Designing a minibinder against a Pseudomonas nitroreductase

The target is a nitroreductase from Pseudomonas, an enzyme of a family that reduces nitro compounds. The site is a beta strand flanked by helices and loops, where hydrophobic side chains lie beside charged ones.

Target sequence: MSATFADRLQERYGSAAAPTGVLSNSVLEGLLAHRSVRAFLNQPLPKGTLETLVAAAQSAASSSNLQVWSLVAVEDPARKARLAALAGNQRHIEEAPLLLVWLADLSRVQRLGKRADVELEAVPFLESLLLGTIDAALAAQNAVVALESLGLGSVYIGAIRNDIEAVAAELRLPADVYPVFGLAIGHPDPQRPREGEAAPAAARCPASGNLWHRR

Starting binder, 64 residues: PLRVLGIHYMDGKIAYDLSDGSFVIVDREGRVFLERKDGSVTEIAPSAEEPLKDADYNLVVKFN

Predicted starting complex, target first:
Amino acid sequence: MSATFADRLQERYGSAAAPTGVLSNSVLEGLLAHRSVRAFLNQPLPKGTLETLVAAAQSAASSSNLQVWSLVAVEDPARKARLAALAGNQRHIEEAPLLLVWLADLSRVQRLGKRADVELEAVPFLESLLLGTIDAALAAQNAVVALESLGLGSVYIGAIRNDIEAVAAELRLPADVYPVFGLAIGHPDPQRPREGEAAPAAARCPASGNLWHRR
Amino acid sequence: PLRVLGIHYMDGKIAYDLSDGSFVIVDREGRVFLERKDGSVTEIAPSAEEPLKDADYNLVVKFN
């Protein structure tokens, strides 16, 4: 196990809770190094970044053969500012050079059924939404692993769902296409430290009062 | 100048959302369409004098 890998385990779990005997390679080191980044440099992404992340997302495992996710990439500063306002006024949305808004595309299932010229049973809304959301999350996490391997950082934006209709209108989405979360992407700002959010430090938790640790 | 407000990766196509209210859509077969603000759609071809690219997306559209 490399010294870098041991350091990542200690950072994630703390000295008292770090697992022993875990295997190591460059992929595992990258996965365990993950931290959400909410502060970004004012620096453009390398050319080809967006295309690389889309390719990684399209290579993800899918919960169905229908590929019921889509995305919108936003770099325009005015549009990012409007989306940030809709998503709780989060500064990092505006600071990030790239925002990806991930979509559950329920319209595709309906269109494929109609084209098959068969009597259709309507796909239940909840099932379609779950499929789209799960596939979007699988694709997005593949993109996160890819962007981190390029030295970039990101954070998921759940507040995209605060006003789904307004976000859909801002992005000019067709009917039955729903934004489910965002991903703000940029160069991590080394002068603004990240919160330690991957796992709680078990040694610092109270013996009985922590919402995570029932005792 | 014409700006790209967003890029849609949807239904196997890439659609460039443009500041004049139009979309430029590239399908899986590489065919390029202009969807105007009024919803009308015309297949277009890249200009031989200006390749199909922009500064950051390798897509340059010339309206004829």

All structures and effects on binding described here are computed by a predictive model, and none is measured at the bench.

The binder's first strand pairs with the target strand, through backbone hydrogen bonds from I7 to target A73 and from Y9 to target L71. Binder L5, H8, Y9 and M10 supply side-chain packing. Salt bridges join binder R3 to target D76, binder D11 to target R111, and binder D17 to target R79 and R172. Binder G21 and F23 also meet R172.

Each variant carries edits to the binder and is compared with the parent sequence, the best design so far.

1. I7M/F23R is predicted to be strongly deleterious. In the parent sequence, I7 pairs with target A73 and F23, on the third strand, lies against target R172. The variant cannot be placed reliably, so its contacts are unknown. Repulsion between the arginines is a plausible cause, though the methionine may share the blame.

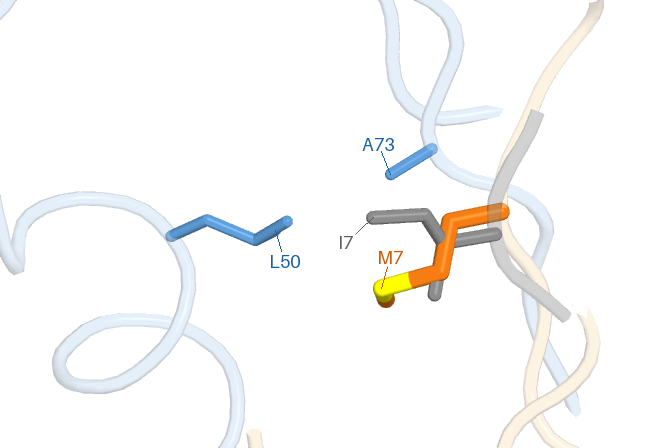
I7M overlaid on the parent's pose near target L50 and A73, with the old side chain gray, the new one orange and target residues blue. The close-ups each come from a single predicted structure, whose polar contacts are dashed; the description keeps to bonds found in a majority of the models.

2. R3Q/F23Y is predicted to bind much more weakly, and no dependable binding mode emerges. Glutamine removes the charge that loop residue R3 offers target D76, while tyrosine adds a hydroxyl to the ring beside target R172. Either edit could be responsible.

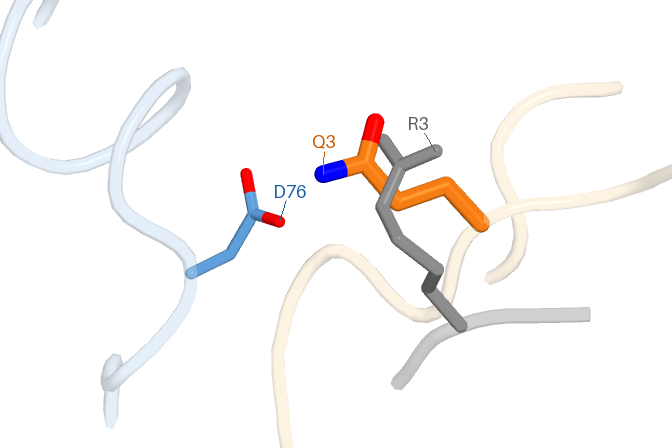
R3Q overlaid on the parent's pose beside target D76.

3. L5F/F23D is predicted to be severely damaging, again leaving the binder's position uncertain. L5 normally fits against target D76 and R79, where phenylalanine may be too bulky. Aspartate complements the charge of target R172 but gives up the broad face of F23.

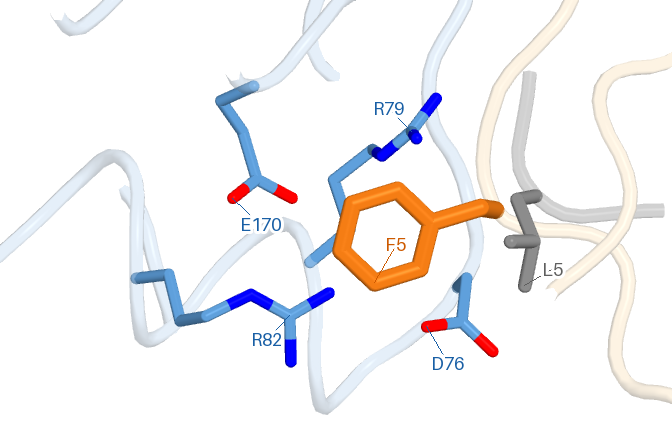
L5F overlaid on the parent's pose among target D76, R79, R82 and E170.

4. A15S/K53R is predicted to be beneficial. Position 15, on the second strand, has no persistent target contact before or after. On the sixth strand, K53 has none either, but R53 forms salt bridges with target E51 and E75. Elsewhere, binder D11 gains a salt bridge to target R108, and binder Y57 settles against target E75. Arginine's broad guanidinium group suits neighboring carboxylates and probably explains the gain, although it is not tested alone. Both edits enter the parent sequence.

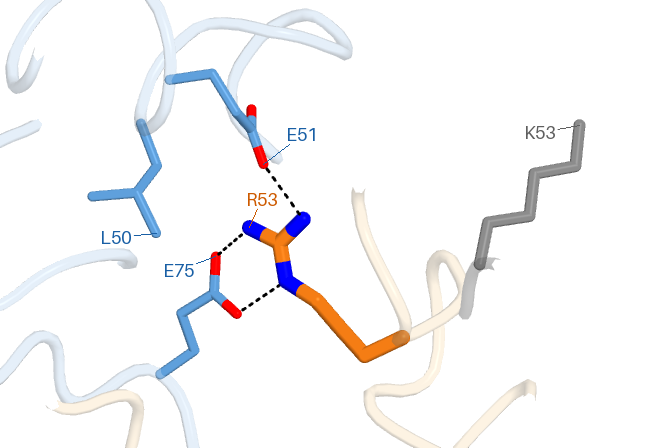
K53R near target L50, E51 and E75, with the old binder overlaid on the new pose.

5. E43Q/E49Y is predicted to be advantageous. These positions, on the fifth and sixth strands, make no lasting contact with the target in either form. Binder Y57 shifts from target E75 to P44, and binder R53 loses target E51 while keeping E75. The contacts do not explain the gain, though removing negative charge might ease the approach to these glutamates. This variant becomes the parent sequence.

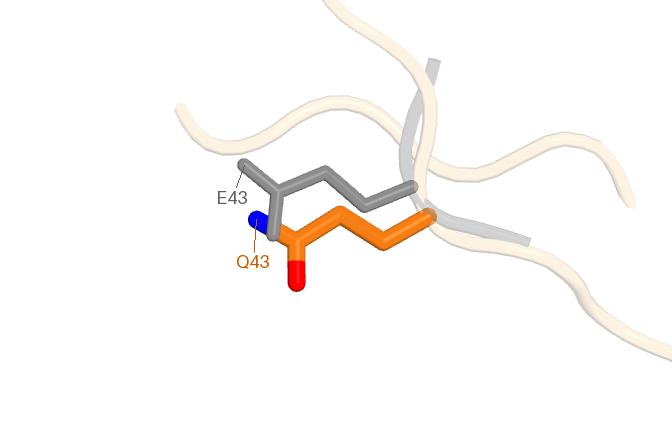
E43Q, with no target residue near enough to be drawn.

6. For G21I/S22W, the prediction is much weaker binding. On the third strand, the G21 backbone hydrogen-bonds to target R172, which S22 only grazes. The variant has no trustworthy placement. Large side chains may crowd the arginine, or the backbone may need glycine's flexibility.

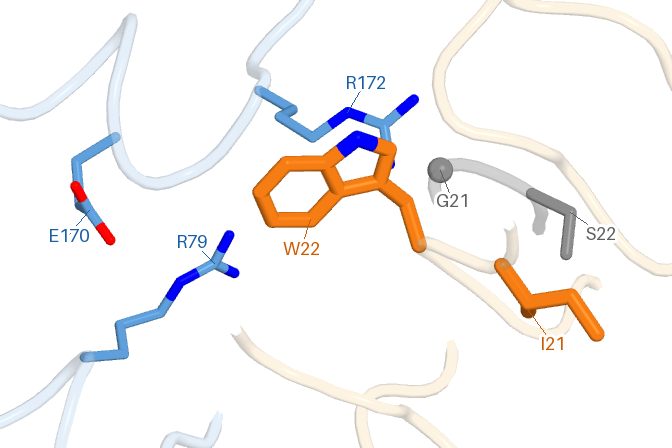
G21I/S22W overlaid on the parent's pose near target R79, E170 and R172.

7. S22H/Y57I is predicted to be highly deleterious. Histidine, like serine, only brushes target R172. On the seventh strand, Y57 rests on target P44, whereas I57 lies against target E75, and the salt bridge from binder R53 to E75 disappears. Disruption of this patch seems the likelier cause, but the edits are not separated.

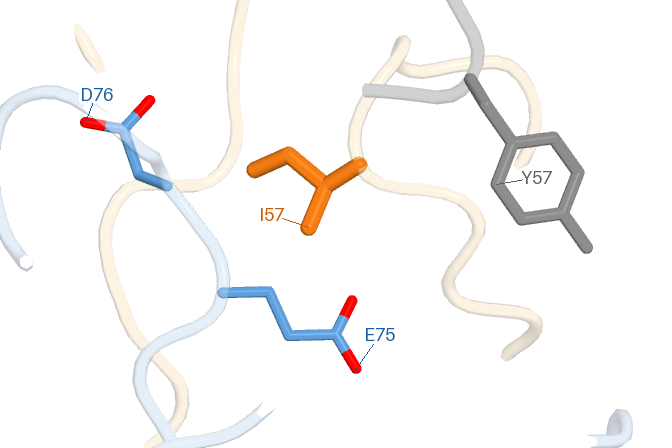
Y57I near target E75 and D76, with the old binder overlaid on the new pose.

8. D17E/F23W is predicted to be neutral. On the second strand, glutamate preserves the salt bridges to target R79 and R172, and tryptophan covers R172 as phenylalanine does. Binder L5 trades packing against target R79 for a backbone hydrogen bond to it. Keeping an acid and an aromatic face apparently suffices, but with no gain the parent sequence is retained.

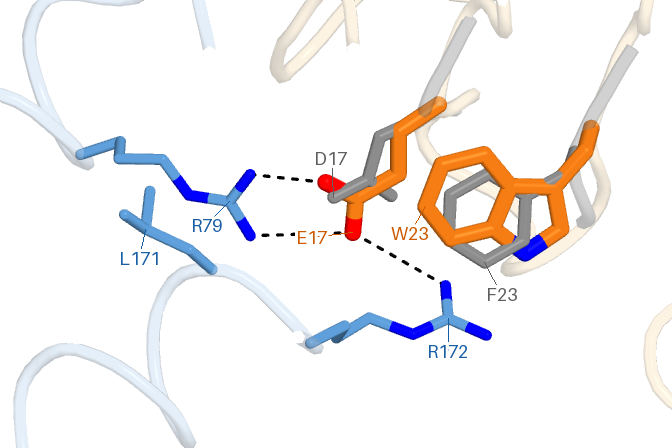
D17E/F23W with target R79, L171 and R172.

9. Y9Q/F23M is predicted to bind more weakly. Q9 keeps the backbone pairing with target L71 and still touches V54 and L71, but loses the tyrosine's contact with L50. M23 hardly reaches target R172. Each edit replaces a flat ring with a narrower chain, so reduced packing is a reasonable explanation.

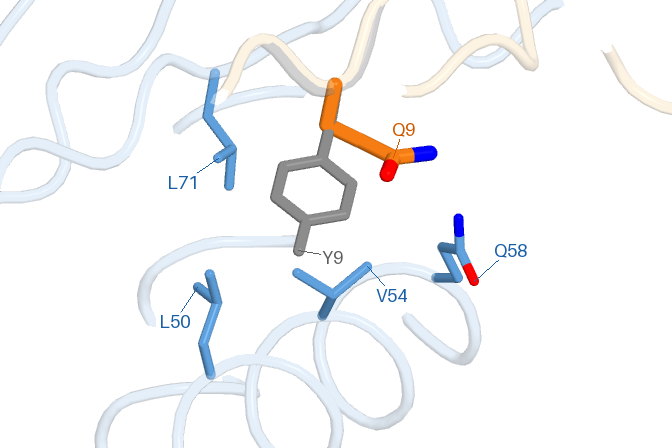
Y9Q with target L50, V54, Q58 and L71.

10. D17Q/F23E is predicted to be damaging. Q17 exchanges the salt bridges for hydrogen bonds to target R79 and the L171 backbone, and E23 makes only glancing contact with target R172. Binder H8 loses its hydrogen bond to target L171 while gaining contact with L103, and binder M10 leaves target P174. An acid at 23 apparently cannot replace the original acid and ring.

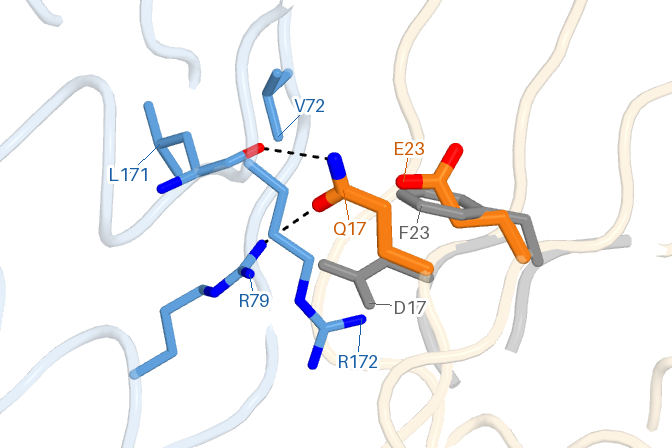
D17Q/F23E with target V72, R79, L171 and R172.

11. A strongly deleterious effect is predicted for L5M/D17Y. M5 stays against target D76 but meets R79 through a backbone hydrogen bond instead of packing. Y17 lies along target R79 and R172 and hydrogen-bonds to the latter, yet the salt bridges are gone, as is the bond from binder H8 to target L171. The new contacts seem a poor substitute for charge pairing.

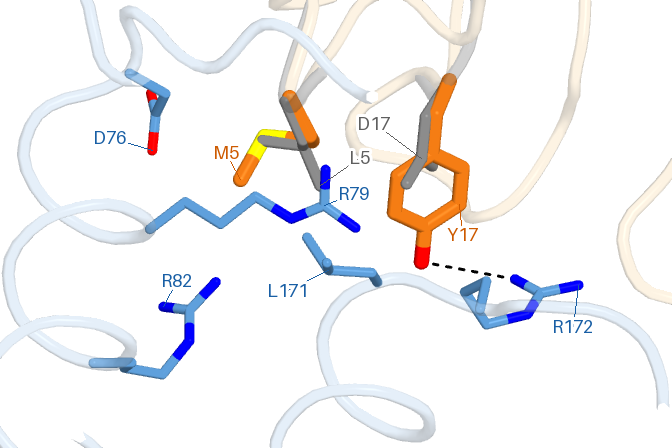
L5M/D17Y with target D76, R79, R82, L171 and R172.

12. F23E/Y57W is predicted to be deleterious. W57 keeps the contact with target P44, but E23 fails to engage target R172 despite its opposite charge. The backbone hydrogen bond to R172 passes from binder G21 to L18. Loss of the ring at 23 is the more probable cause.

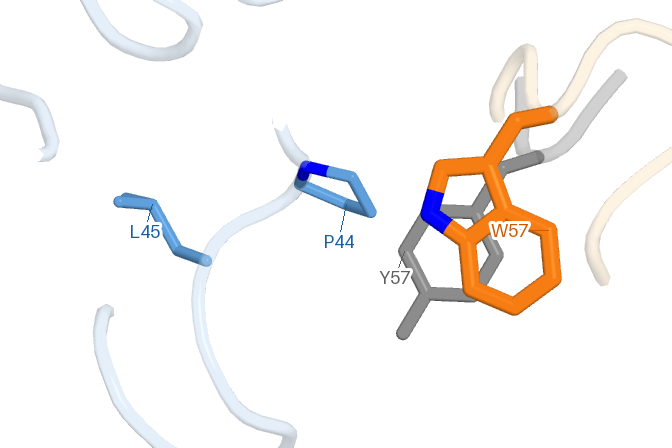
Y57W with target P44 and L45.

13. L5N/Y57I is predicted to bind far more weakly. Where leucine fits against target D76 and R79, polar asparagine only skims them and V74. I57 again leaves target P44 for E75, this time without loss of the binder's R53 salt bridge. Poorer packing at either position could account for the result.

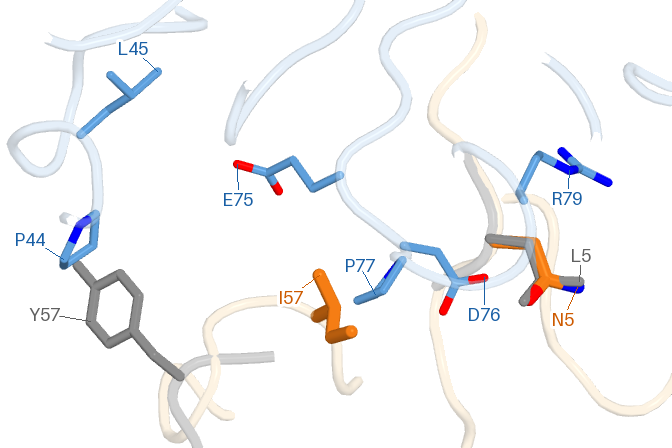
L5N/Y57I with target P44, L45, E75, D76, P77 and R79.

14. V4N/G21Q is predicted to be very damaging, with no reliable arrangement of the complex. Loop residue V4 has only marginal contact with target D76, whereas G21 hydrogen-bonds to target R172. Suspicion therefore falls on replacing the glycine, although V4N could also disturb the binder.

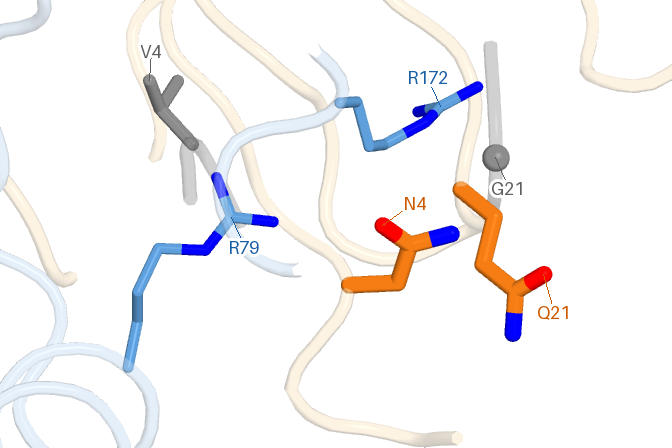
V4N/G21Q overlaid on the parent's pose near target R79 and R172.

15. Weaker binding is predicted for D17Q/G21L. Q17 offers a hydrogen bond to target R79 in place of the salt bridges, and L21 loses the backbone bond to target R172. Binder L5 also loses its packing against target D76 and R79, and binder H8 its bond to target L171. Changes around the arginines thus appear to loosen the first strand too.

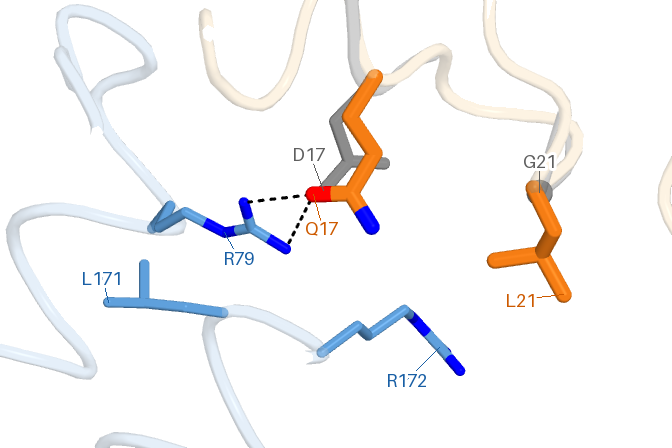
D17Q/G21L with target R79, L171 and R172.

16. H8L/Y9Q is predicted to be deleterious. L8 still contacts target V72 but lacks histidine's ability to hydrogen-bond to the L171 backbone. Q9 again loses target L50 while staying paired with L71, which suggests that side chains matter even where strand pairing survives.

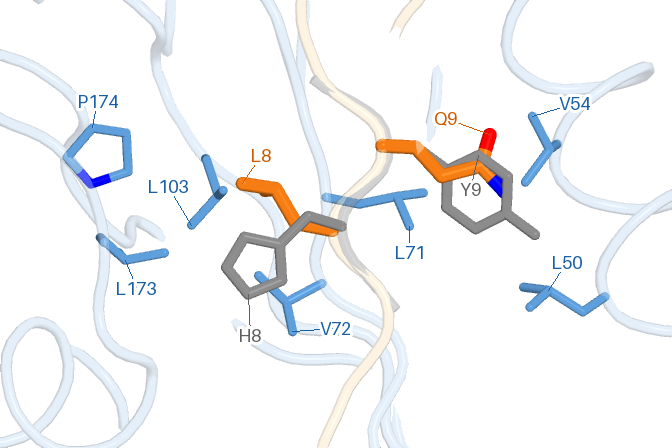
H8L/Y9Q with target L50, V54, L71, V72, L103, L173 and P174.

The best design is variant 5, which carries A15S/E43Q/E49Y/K53R. Its interface is modelled with confidence, and it is predicted to bind much more tightly than the starting binder.

Final sequence: PLRVLGIHYMDGKISYDLSDGSFVIVDREGRVFLERKDGSVTQIAPSAYEPLRDADYNLVVKFN

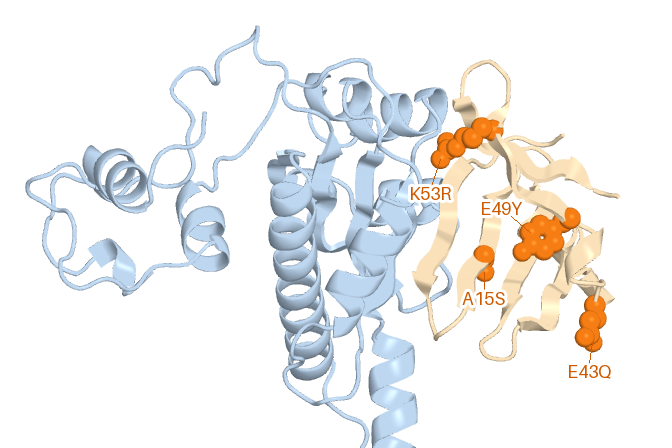
The final complex, with the target pale blue, the binder pale orange and side chains that differ from the start as orange spheres.

Against this target, the predictions favor a binder strand that pairs with target L71 and A73 through positions 7 and 9. Along it, the favored design has leucine at 5, a hydrogen-bonding histidine at 8, a tyrosine at 9 that reaches target L50, and methionine at 10 against target S70, P174 and V177. Around target R79 and R172, the preference is for an acid at binder position 17, glycine at 21 and phenylalanine or tryptophan at 23. At the margins, binder R3, D11 and R53 complement target D76, R111 and E75, respectively, and a ring at 57 rests on target P44. Uncharged residues at binder positions 43 and 49 are jointly favored without steady contact.

Because the edits come in pairs, these preferences for single positions remain inferences. With that caution, the predictions argue against neutralizing binder position 17, adding a side chain at 21, replacing leucine at 5, or removing the rings at 9, 23 and 57.